# Designing a minibinder against an acetyltransferase, one substitution at a time

The target is an acetyltransferase from the Terrabacteria group, and the sequence shown may be one domain of it. Enzymes of this family move an acetyl group from acetyl-CoA to another molecule. The binder is a 76-residue minibinder.

Target sequence: MNADDYIIRLERTEDHREVENLVRESFWNVYRLGCSEHYVLHVLRDDPAFIKELDFVMEQDGRLIGQNMLMKTVIEADDGKVIPVLTMGPISITPELKRKGYGKALLAYSLEKATGLGYGAVLLEGNIGFYGKCGFTYAREFGIPATMTCRKAWMTPFSSARN

Starting design: MRRYRVRMVNRKSGREILDRIIEVERALDVLPALEELVSEHGQEIVSLPDRRDDGTWEFIQSPSDPDVQVTLREVA

Computed backbone of the complex, before any changes:
Amino acid sequence: MNADDYIIRLERTEDHREVENLVRESFWNVYRLGCSEHYVLHVLRDDPAFIKELDFVMEQDGRLIGQNMLMKTVIEADDGKVIPVLTMGPISITPELKRKGYGKALLAYSLEKATGLGYGAVLLEGNIGFYGKCGFTYAREFGIPATMTCRKAWMTPFSSARN
Amino acid sequence: MRRYRVRMVNRKSGREILDRIIEVERALDVLPALEELVSEHGQEIVSLPDRRDDGTWEFIQSPSDPDVQVTLREVA
């Protein structure tokens, strides 16, 4: 793992173009001809669910090599309570550095910061082979109702000591 | 509500295929709405979103119909 000489910091406005290019390169032709994930990231910054304090970039040798953002969402508990949780927007590592531990490091950093802000769970859709190694499991193991917010979701209770 | 102008133009002939305003609750809802609208006009996919400096997103149809260009711009 070549993680020793990178930094993770908050995205700044001057990063926006480079981050969008990074996301485009990371998702290009992965799921379809072209991709739309950089558009999604662009508009998420203006979405009410956006959390500026959980919008990260990873920088190495003066260039951006990764990005991750977490967003607000809710789940409805069985008793009708609406519980604030997080979901994740696109997560990207530059193609040349994929599968070298940078993604896991970025995700771990993001979850630590989310815990510091008082959040207790992250829901996402993704590859269980990767996210399982990052402490995620199926949302149904936490009693999340099947009806709405947990379709294909993975969740970790990273802030079980917090309310 | 957020409002977006969608245009479909044949780049070779200059013929306007569509000029429509769509309204969505959130910017995130625009891609599904755009894909539905484009499909209704006989196009299969929106394959290549680029962003101009003026905030306009240009979408190029799949290689099977490269002459049709779709653009998307938020409007007042």

The site on the target combines a helix carrying H38, Y39, V40, H42, V43, L44 and D46 with a loop carrying W28, R32, L33, G34, C35 and S36. R17 and E20 sit on another helical stretch nearby. The surface is therefore part greasy, part aromatic and part charged.

The starting binder meets it with helix 1, where A27, L28, V30 and L31 pack on the target's Y39, V43 and L44, and with strands, where W57 packs on the target's H38, Y39 and H42. Charged binder residues around the edge, such as E35, D50, R51 and D53, pair with the target's R32, R24, E20 and R17.

Every structure and every binding outcome here comes from a model's calculations, not from a laboratory measurement. Each design is compared with the baseline, meaning the best design so far.

## 1. L28E and L31E

What happens when two leucines on the binder's helix 1 both become glutamate, L28E and L31E?

Prediction: the pair is expected to reduce affinity, and the baseline stays. L28 packed on the target's V43 and L44, and L31 on its Y39. With glutamates there, the model finds no placement it trusts. A likely reason is that negative charges are poor partners for a greasy surface, though the two changes were not separated.

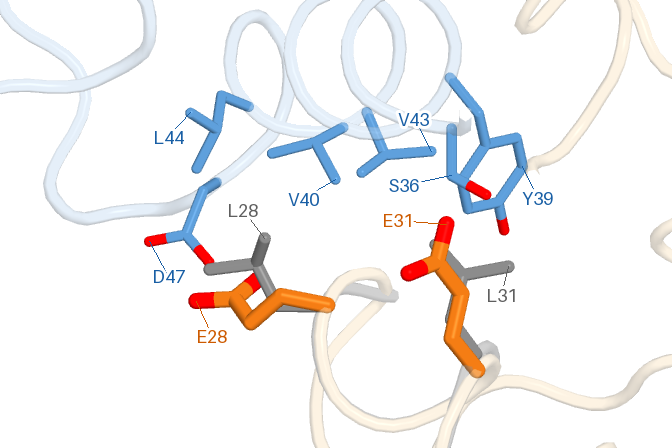
L28E and L31E near the target's Y39, V43 and L44, with old side chains in gray, new ones in orange and target residues in blue. The close-ups each come from a single predicted structure, whose polar contacts are dashed; the text goes by what most predictions agree on, which may be fewer bonds.

## 2. P49K and D50E

What do P49K and D50E do on the binder's strand 3?

Prediction: computed binding goes up, and both substitutions carry forward into the new baseline. P49 only grazed the target's R24 and H38, while K49 forms a backbone hydrogen bond to H38. D50 gives up its salt bridge with the target's R24, and E50 hydrogen-bonds to N21 instead. Elsewhere, the binder's S47 gains a hydrogen bond to the backbone of C35, and I60 now packs on W28, while L72 loses its packing on Y39. The new contacts may outweigh the lost ones, but neither substitution can be credited alone.

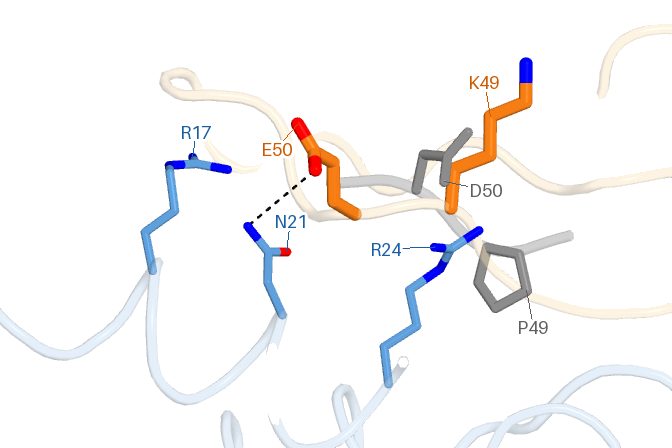
P49K and D50E, with the target's R17, N21 and R24.

## 3. E50K and L72Q

How does the design respond to E50K on strand 3 together with L72Q on strand 5?

Prediction: computed binding drops sharply, so neither change is kept. E50 had a hydrogen bond to the target's N21, and L72 made only slight contact with Y39. The modelled complex loses its confident arrangement. One plausible factor is charge, since K50 brings a positive group toward a region holding the target's R17 and R24, but L72Q may contribute too.

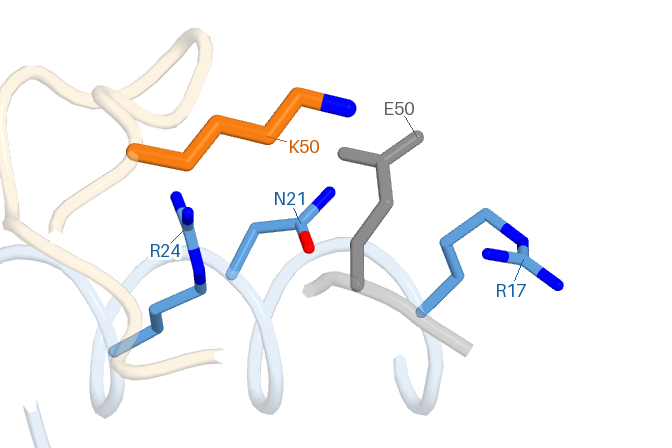
E50K, with the target's R17, N21 and R24.

## 4. R52L

Does it matter if R52, in a binder loop, becomes leucine through R52L?

Prediction: affinity is expected to stay about the same, and the baseline is unchanged. Both R52 and L52 make a hydrogen bond to the target's R17 through the binder's backbone. That contact does not depend directly on the side chain, which probably explains the small effect.

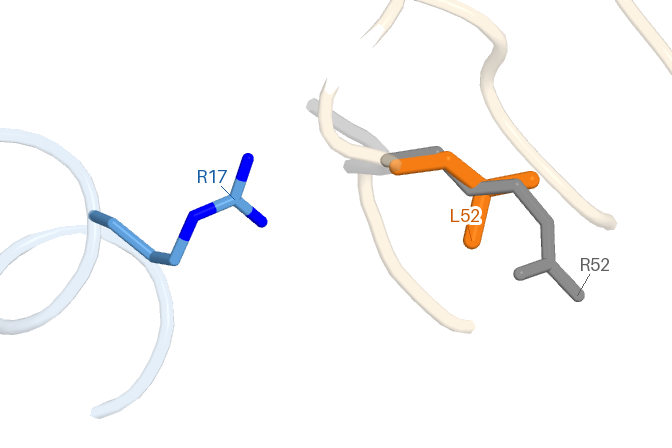
R52L beside the target's R17.

## 5. Y4W and R52K

What follows from Y4W on strand 1 combined with R52K in the loop?

Prediction: the pair is expected to enhance affinity, and both changes join the baseline. The contacts at the two positions hardly move: residue 4 still only brushes the target's Y39, and residue 52 keeps its backbone hydrogen bond to R17. The visible gain is at the binder's E50, which now forms a salt bridge with R17. That attraction may help, but the contacts cannot divide the credit between the two substitutions.

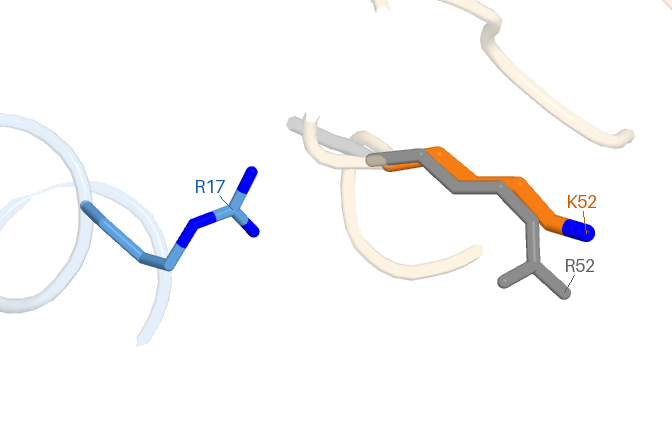
R52K beside the target's R17.

## 6. A27S

What does one added hydroxyl do on helix 1, in A27S?

Prediction: computed binding goes up, and S27 is carried forward. Locally nothing changes, because both residues pack on the target's V43 and hydrogen-bond to Y39 through the binder's backbone. The differences lie elsewhere. The binder's R2 gains a salt bridge with D46 and W4 now packs on V43, while E50 loses its hydrogen bond to N21 and K52 its backbone hydrogen bond to R17. The new charge pair and packing may tip the balance.

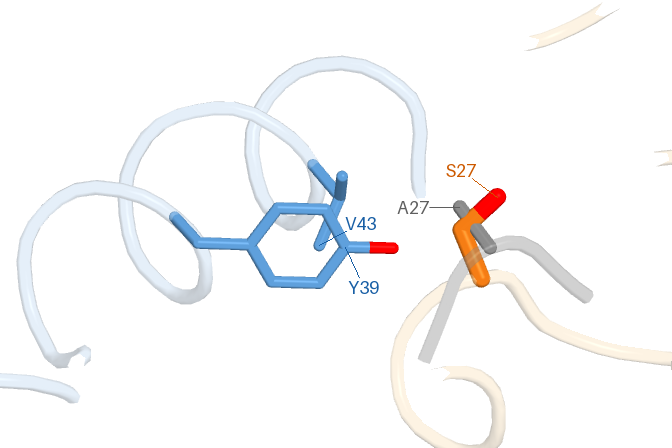
A27S, with the target's Y39 and V43.

## 7. L48R

Can strand 3 take an arginine at position 48, through L48R?

Prediction: computed binding falls steeply, and the baseline keeps L48. That leucine packs on the target's S36 and Y39, while its backbone hydrogen-bonds to R24 and H38. With R48, no dependable pose remains. A long, charged side chain is probably a poor replacement for a compact greasy one in this packed spot.

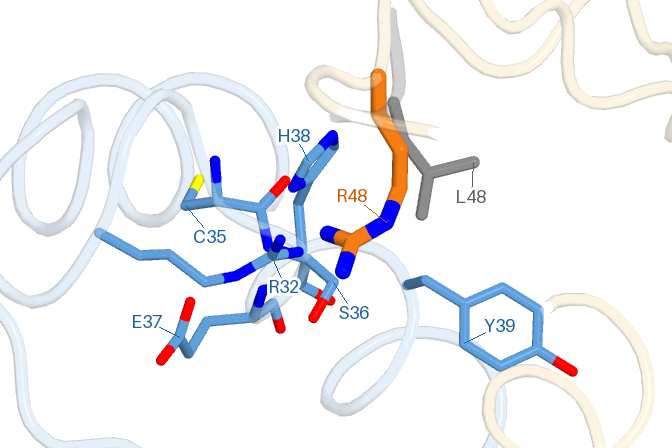
L48R, with the target's S36, H38 and Y39 among the residues drawn.

## 8. W4F

Is one aromatic ring as good as another on strand 1, as W4F asks?

Prediction: a large loss of affinity is expected, so W4 stays. W4 packs on the target's Y39 and V43, whereas F4 only skims Y39. The binder's R2 also loses its salt bridge with D46, although V30 picks up packing on Y39. Phenylalanine is smaller than tryptophan, which likely leaves less surface to cover the target.

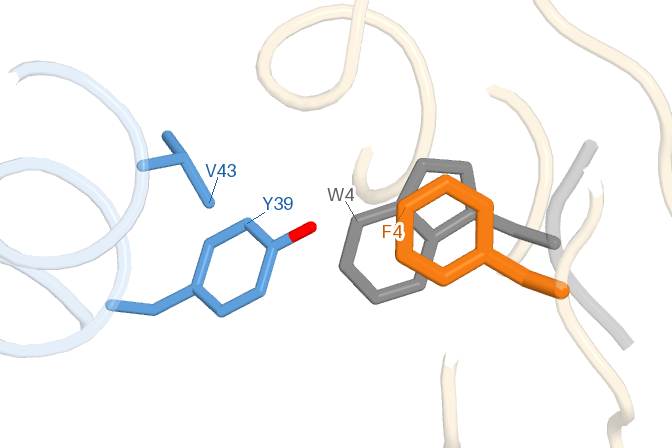
W4F, with the target's Y39 and V43.

## 9. S39A

What does S39A do on the binder's helix 1?

Prediction: affinity is expected to hold roughly level, and the baseline is not replaced. Neither S39 nor A39 has a steady contact with the target, which fits the flat result.

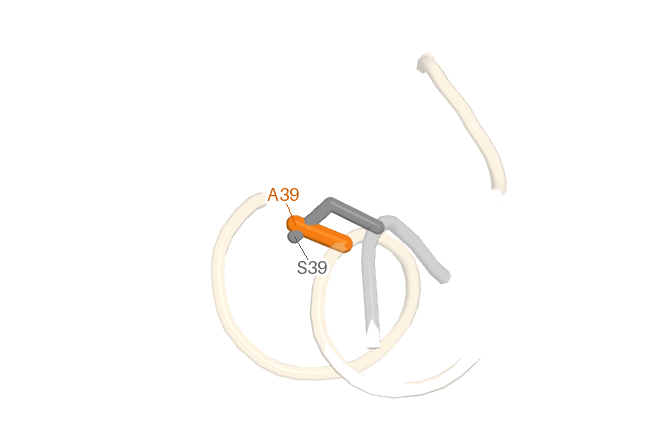
S39A on the binder, with no target residue close enough to be drawn.

## 10. W4V and W57Q

What if both tryptophans change at once, W4V on strand 1 and W57Q on strand 4?

Prediction: computed binding goes down by a wide margin, and both tryptophans remain in the baseline. W4 packed on the target's Y39 and V43, and W57 on H38, Y39 and H42. The replacements leave no credible pose. Both are smaller and neither is aromatic, so lost packing is a reasonable explanation, though the pair does not show which loss matters more.

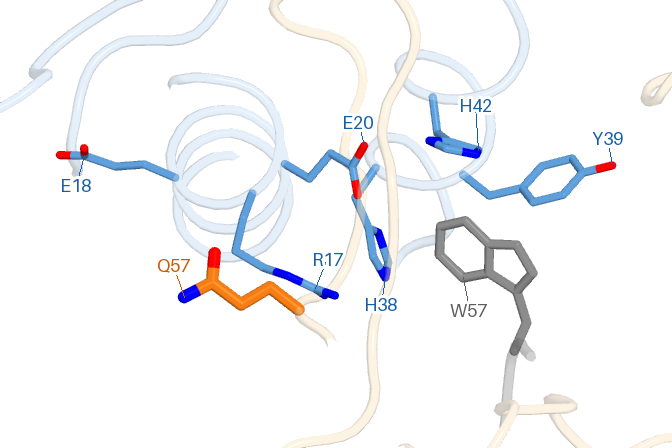
W57Q, with the target's H38, Y39 and H42 among the residues drawn.

## 11. V30M and L31W

Do bulkier side chains suit helix 1, in V30M and L31W?

Prediction: the pair is expected to reduce affinity, and the baseline stands. Yet W31 packs on the target's S36 as well as Y39, where L31 reached only Y39, and M30 touches Y39 as lightly as V30 did. The binder's L48 gains a backbone hydrogen bond with C35 but loses its packing on S36, and L72 gains packing on Y39. These contacts do not explain the loss.

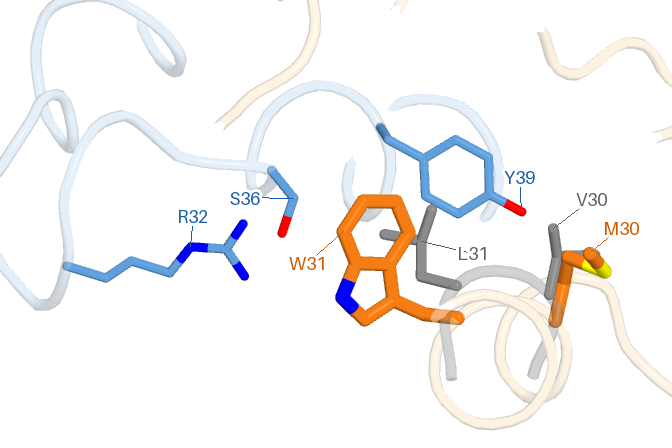
V30M and L31W, with the target's R32, S36 and Y39.

## 12. V46I and K52R

How much do two conservative changes matter, V46I on strand 3 and K52R in the loop?

Prediction: computed binding is essentially unchanged, and neither substitution is adopted. I46 still packs on the target's L33 and adds a backbone hydrogen bond to R32, while residue 52 stays at the fringe of R17. Both swaps preserve the basic character of the side chain, greasy at 46 and positive at 52, which may be why little changes.

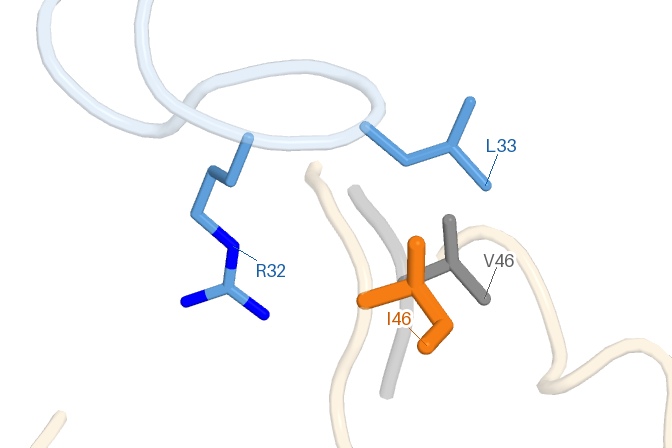
V46I, with the target's R32 and L33.

## 13. V46Q and R51K

What happens with V46Q on strand 3 and R51K in the neighboring loop?

Prediction: affinity is expected to fall heavily, so V46 and R51 are retained. V46 packed on the target's L33. R51 had a salt bridge with E20, packing and a hydrogen bond with H42, and a backbone hydrogen bond to R17. The model cannot place the new version with confidence. Polar glutamine is probably a weaker match for L33, but the share owed to R51K is unknown.

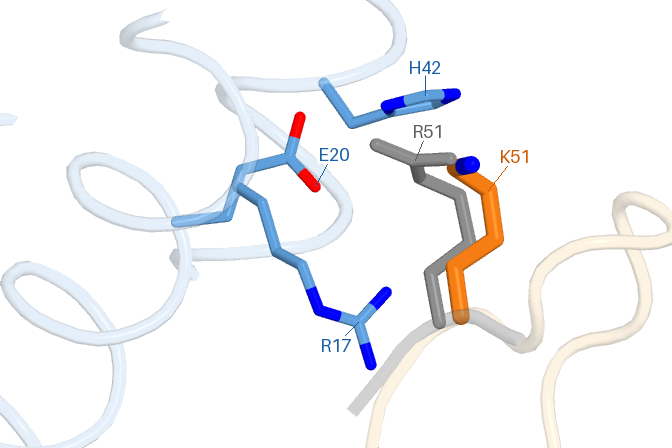
R51K, with the target's R17, E20 and H42.

## 14. E16V and F59V

Can positions away from the target matter, as with E16V in a loop and F59V on strand 4?

Prediction: computed binding goes up, and both valines enter the new baseline. Neither position touches the target steadily before or after. Contacts shift elsewhere: the binder's I45 gains a backbone hydrogen bond to R32, V46 a backbone pairing with C35, and S47 a hydrogen bond to H38. L28 loses packing on V43, S47 loses packing on G34, and K49 loses its backbone hydrogen bond to H38. Any effect is presumably indirect, and how it arises is unclear.

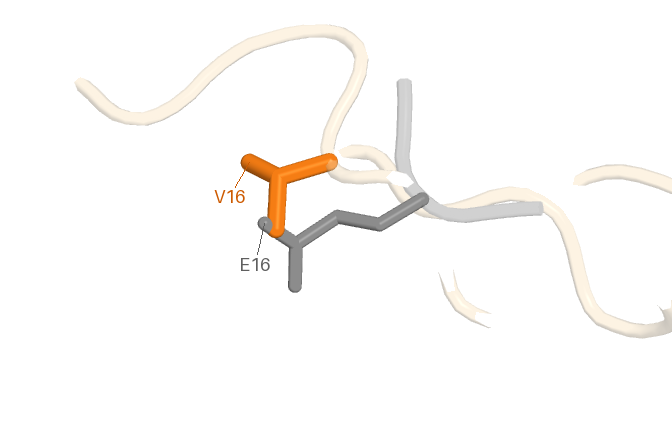
E16V on the binder, with no target residue close enough to be drawn.

## 15. S47R and E50F

What do S47R and E50F do to strand 3?

Prediction: a severe drop in affinity is expected, and the baseline is kept. S47 packs on the target's W28 and hydrogen-bonds to H38 and to the backbone of C35. E50 sits near E20, a like-charged neighbor. No convincing pose survives the swap. Arginine is far larger than serine and may not fit so close a contact, but E50F was changed too.

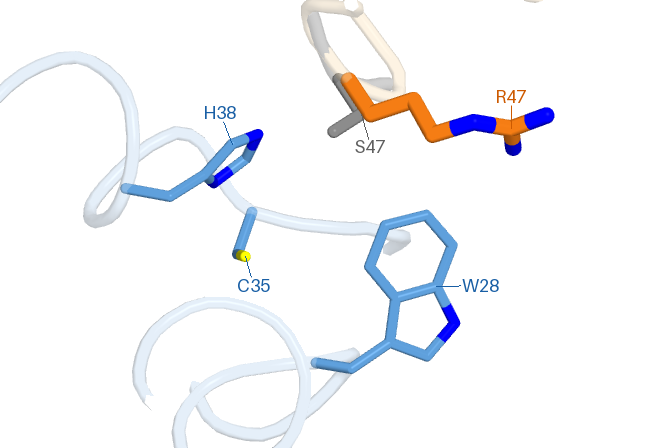
S47R, with the target's W28, C35 and H38.

## 16. V46K and K52W

How does strand 3 cope with V46K when the loop also takes K52W?

Prediction: computed binding plunges, and neither change is carried forward. Even so, K46 retains V46's packing on the target's W28 and L33 and its backbone hydrogen bonds to R32 and C35. W52 has no steady contact, and the binder's S47 loses its hydrogen bond to H38. Lysine's positive charge near R32 could be unfavorable, but the contacts account for only part of so large a drop.

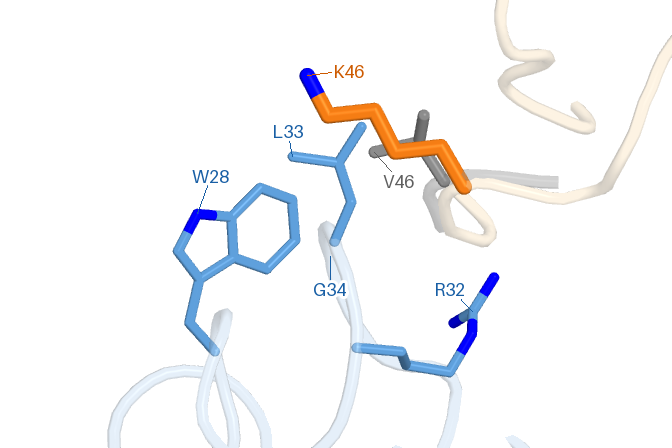
V46K, with the target's W28, R32, L33 and G34.

## 17. W57L

Is a greasy side chain enough on strand 4, as W57L asks?

Prediction: affinity is expected to drop dramatically, and W57 stays. The tryptophan packs on the target's Y39 and H42, and with L57 the model has no reliable pose. Leucine is greasy but smaller and not aromatic, so it probably cannot replace that broad contact.

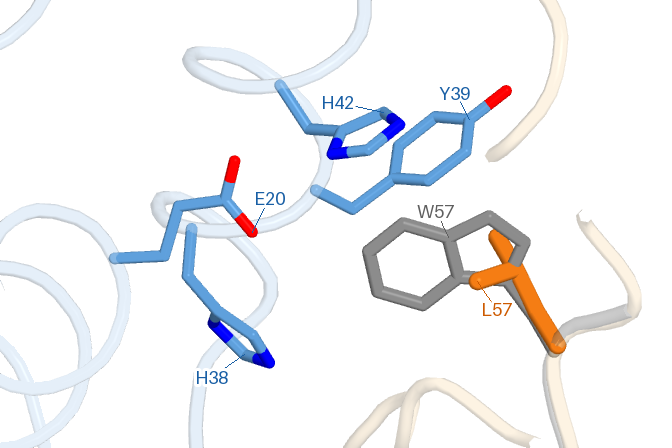
W57L, with the target's H38, Y39 and H42 among the residues drawn.

## 18. W4F and S27A

What if W4F returns alongside S27A, which restores the starting residue on helix 1?

Prediction: the pair is expected to reduce affinity, and the baseline holds. F4 only grazes the target's Y39, where W4 packed on Y39 and V43, while A27 keeps every contact S27 had. The binder's L28 gains packing on V40 and V43, and V30 on Y39. Against that, R2 and R26 lose salt bridges with D46 and D47, and S47 its hydrogen bond to H38. The smaller ring at position 4 is a likely contributor, since W4F also lowered computed binding alone.

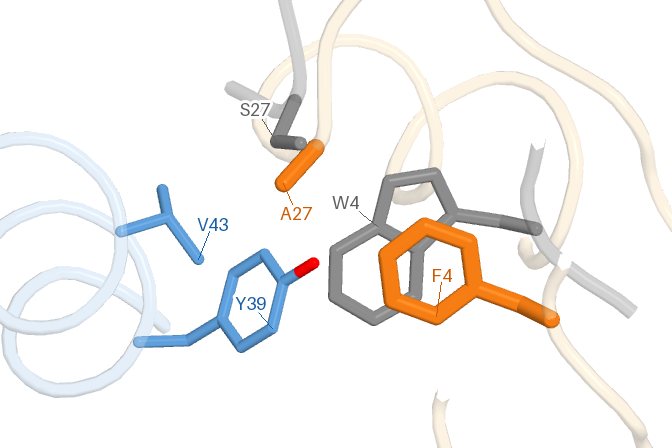
W4F and S27A, with the target's Y39 and V43.

## The best design overall

The best design is the one that gained E16V and F59V. It also carries Y4W, A27S, P49K, D50E and R52K, and is predicted to bind far better than the starting design. Whether it really binds is unknown.

Final design: MRRWRVRMVNRKSGRVILDRIIEVERSLDVLPALEELVSEHGQEIVSLKERKDDGTWEVIQSPSDPDVQVTLREVA

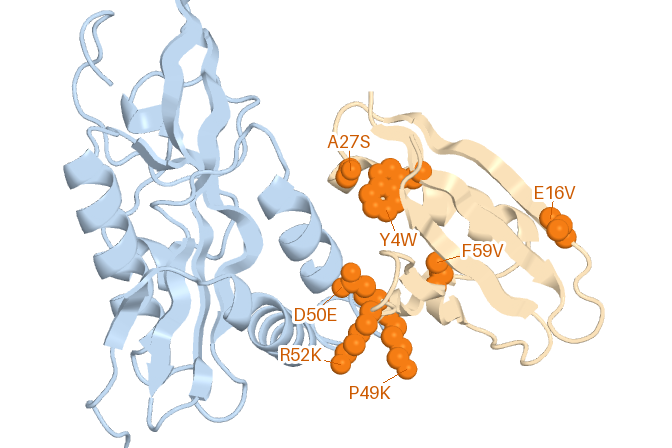
The whole final complex, with the target in pale blue, the binder in pale orange and the side chains that differ from the start as orange spheres.

## What this target wants from a binder

The predictions favor broad aromatic side chains over the target's Y39, V43 and H42. Tryptophan is preferred at binder positions 4 and 57: W4F and W57L each cost a great deal alone, so neither a smaller ring at 4 nor a plain greasy residue at 57 is enough.

Position 48 favors leucine against S36 and Y39, and arginine there is strongly disfavored. On helix 1, leucines at 28 and 31 look suitable. Glutamates at both lowered computed binding, as did L31W with V30M, so extra bulk is no safe upgrade. Position 27 favors a small residue, with serine ahead of alanine in the one direct comparison.

Along strand 3, valine or isoleucine suits position 46 beside L33, while glutamine and lysine appeared only in losing pairs. Serine at 47, glutamate at 50 and, in the next loop, arginine at 51 also look worth keeping, though their replacements were never tested alone. Position 52 is more forgiving: leucine was neutral alone, and lysine and arginine both appeared in designs that held up.

What to avoid, then, is charge placed against the greasy patch and any shrinking of the two tryptophans. Residues away from the interface deserve attention too: S39A changed little, but E16V and F59V together raised computed binding without touching the target.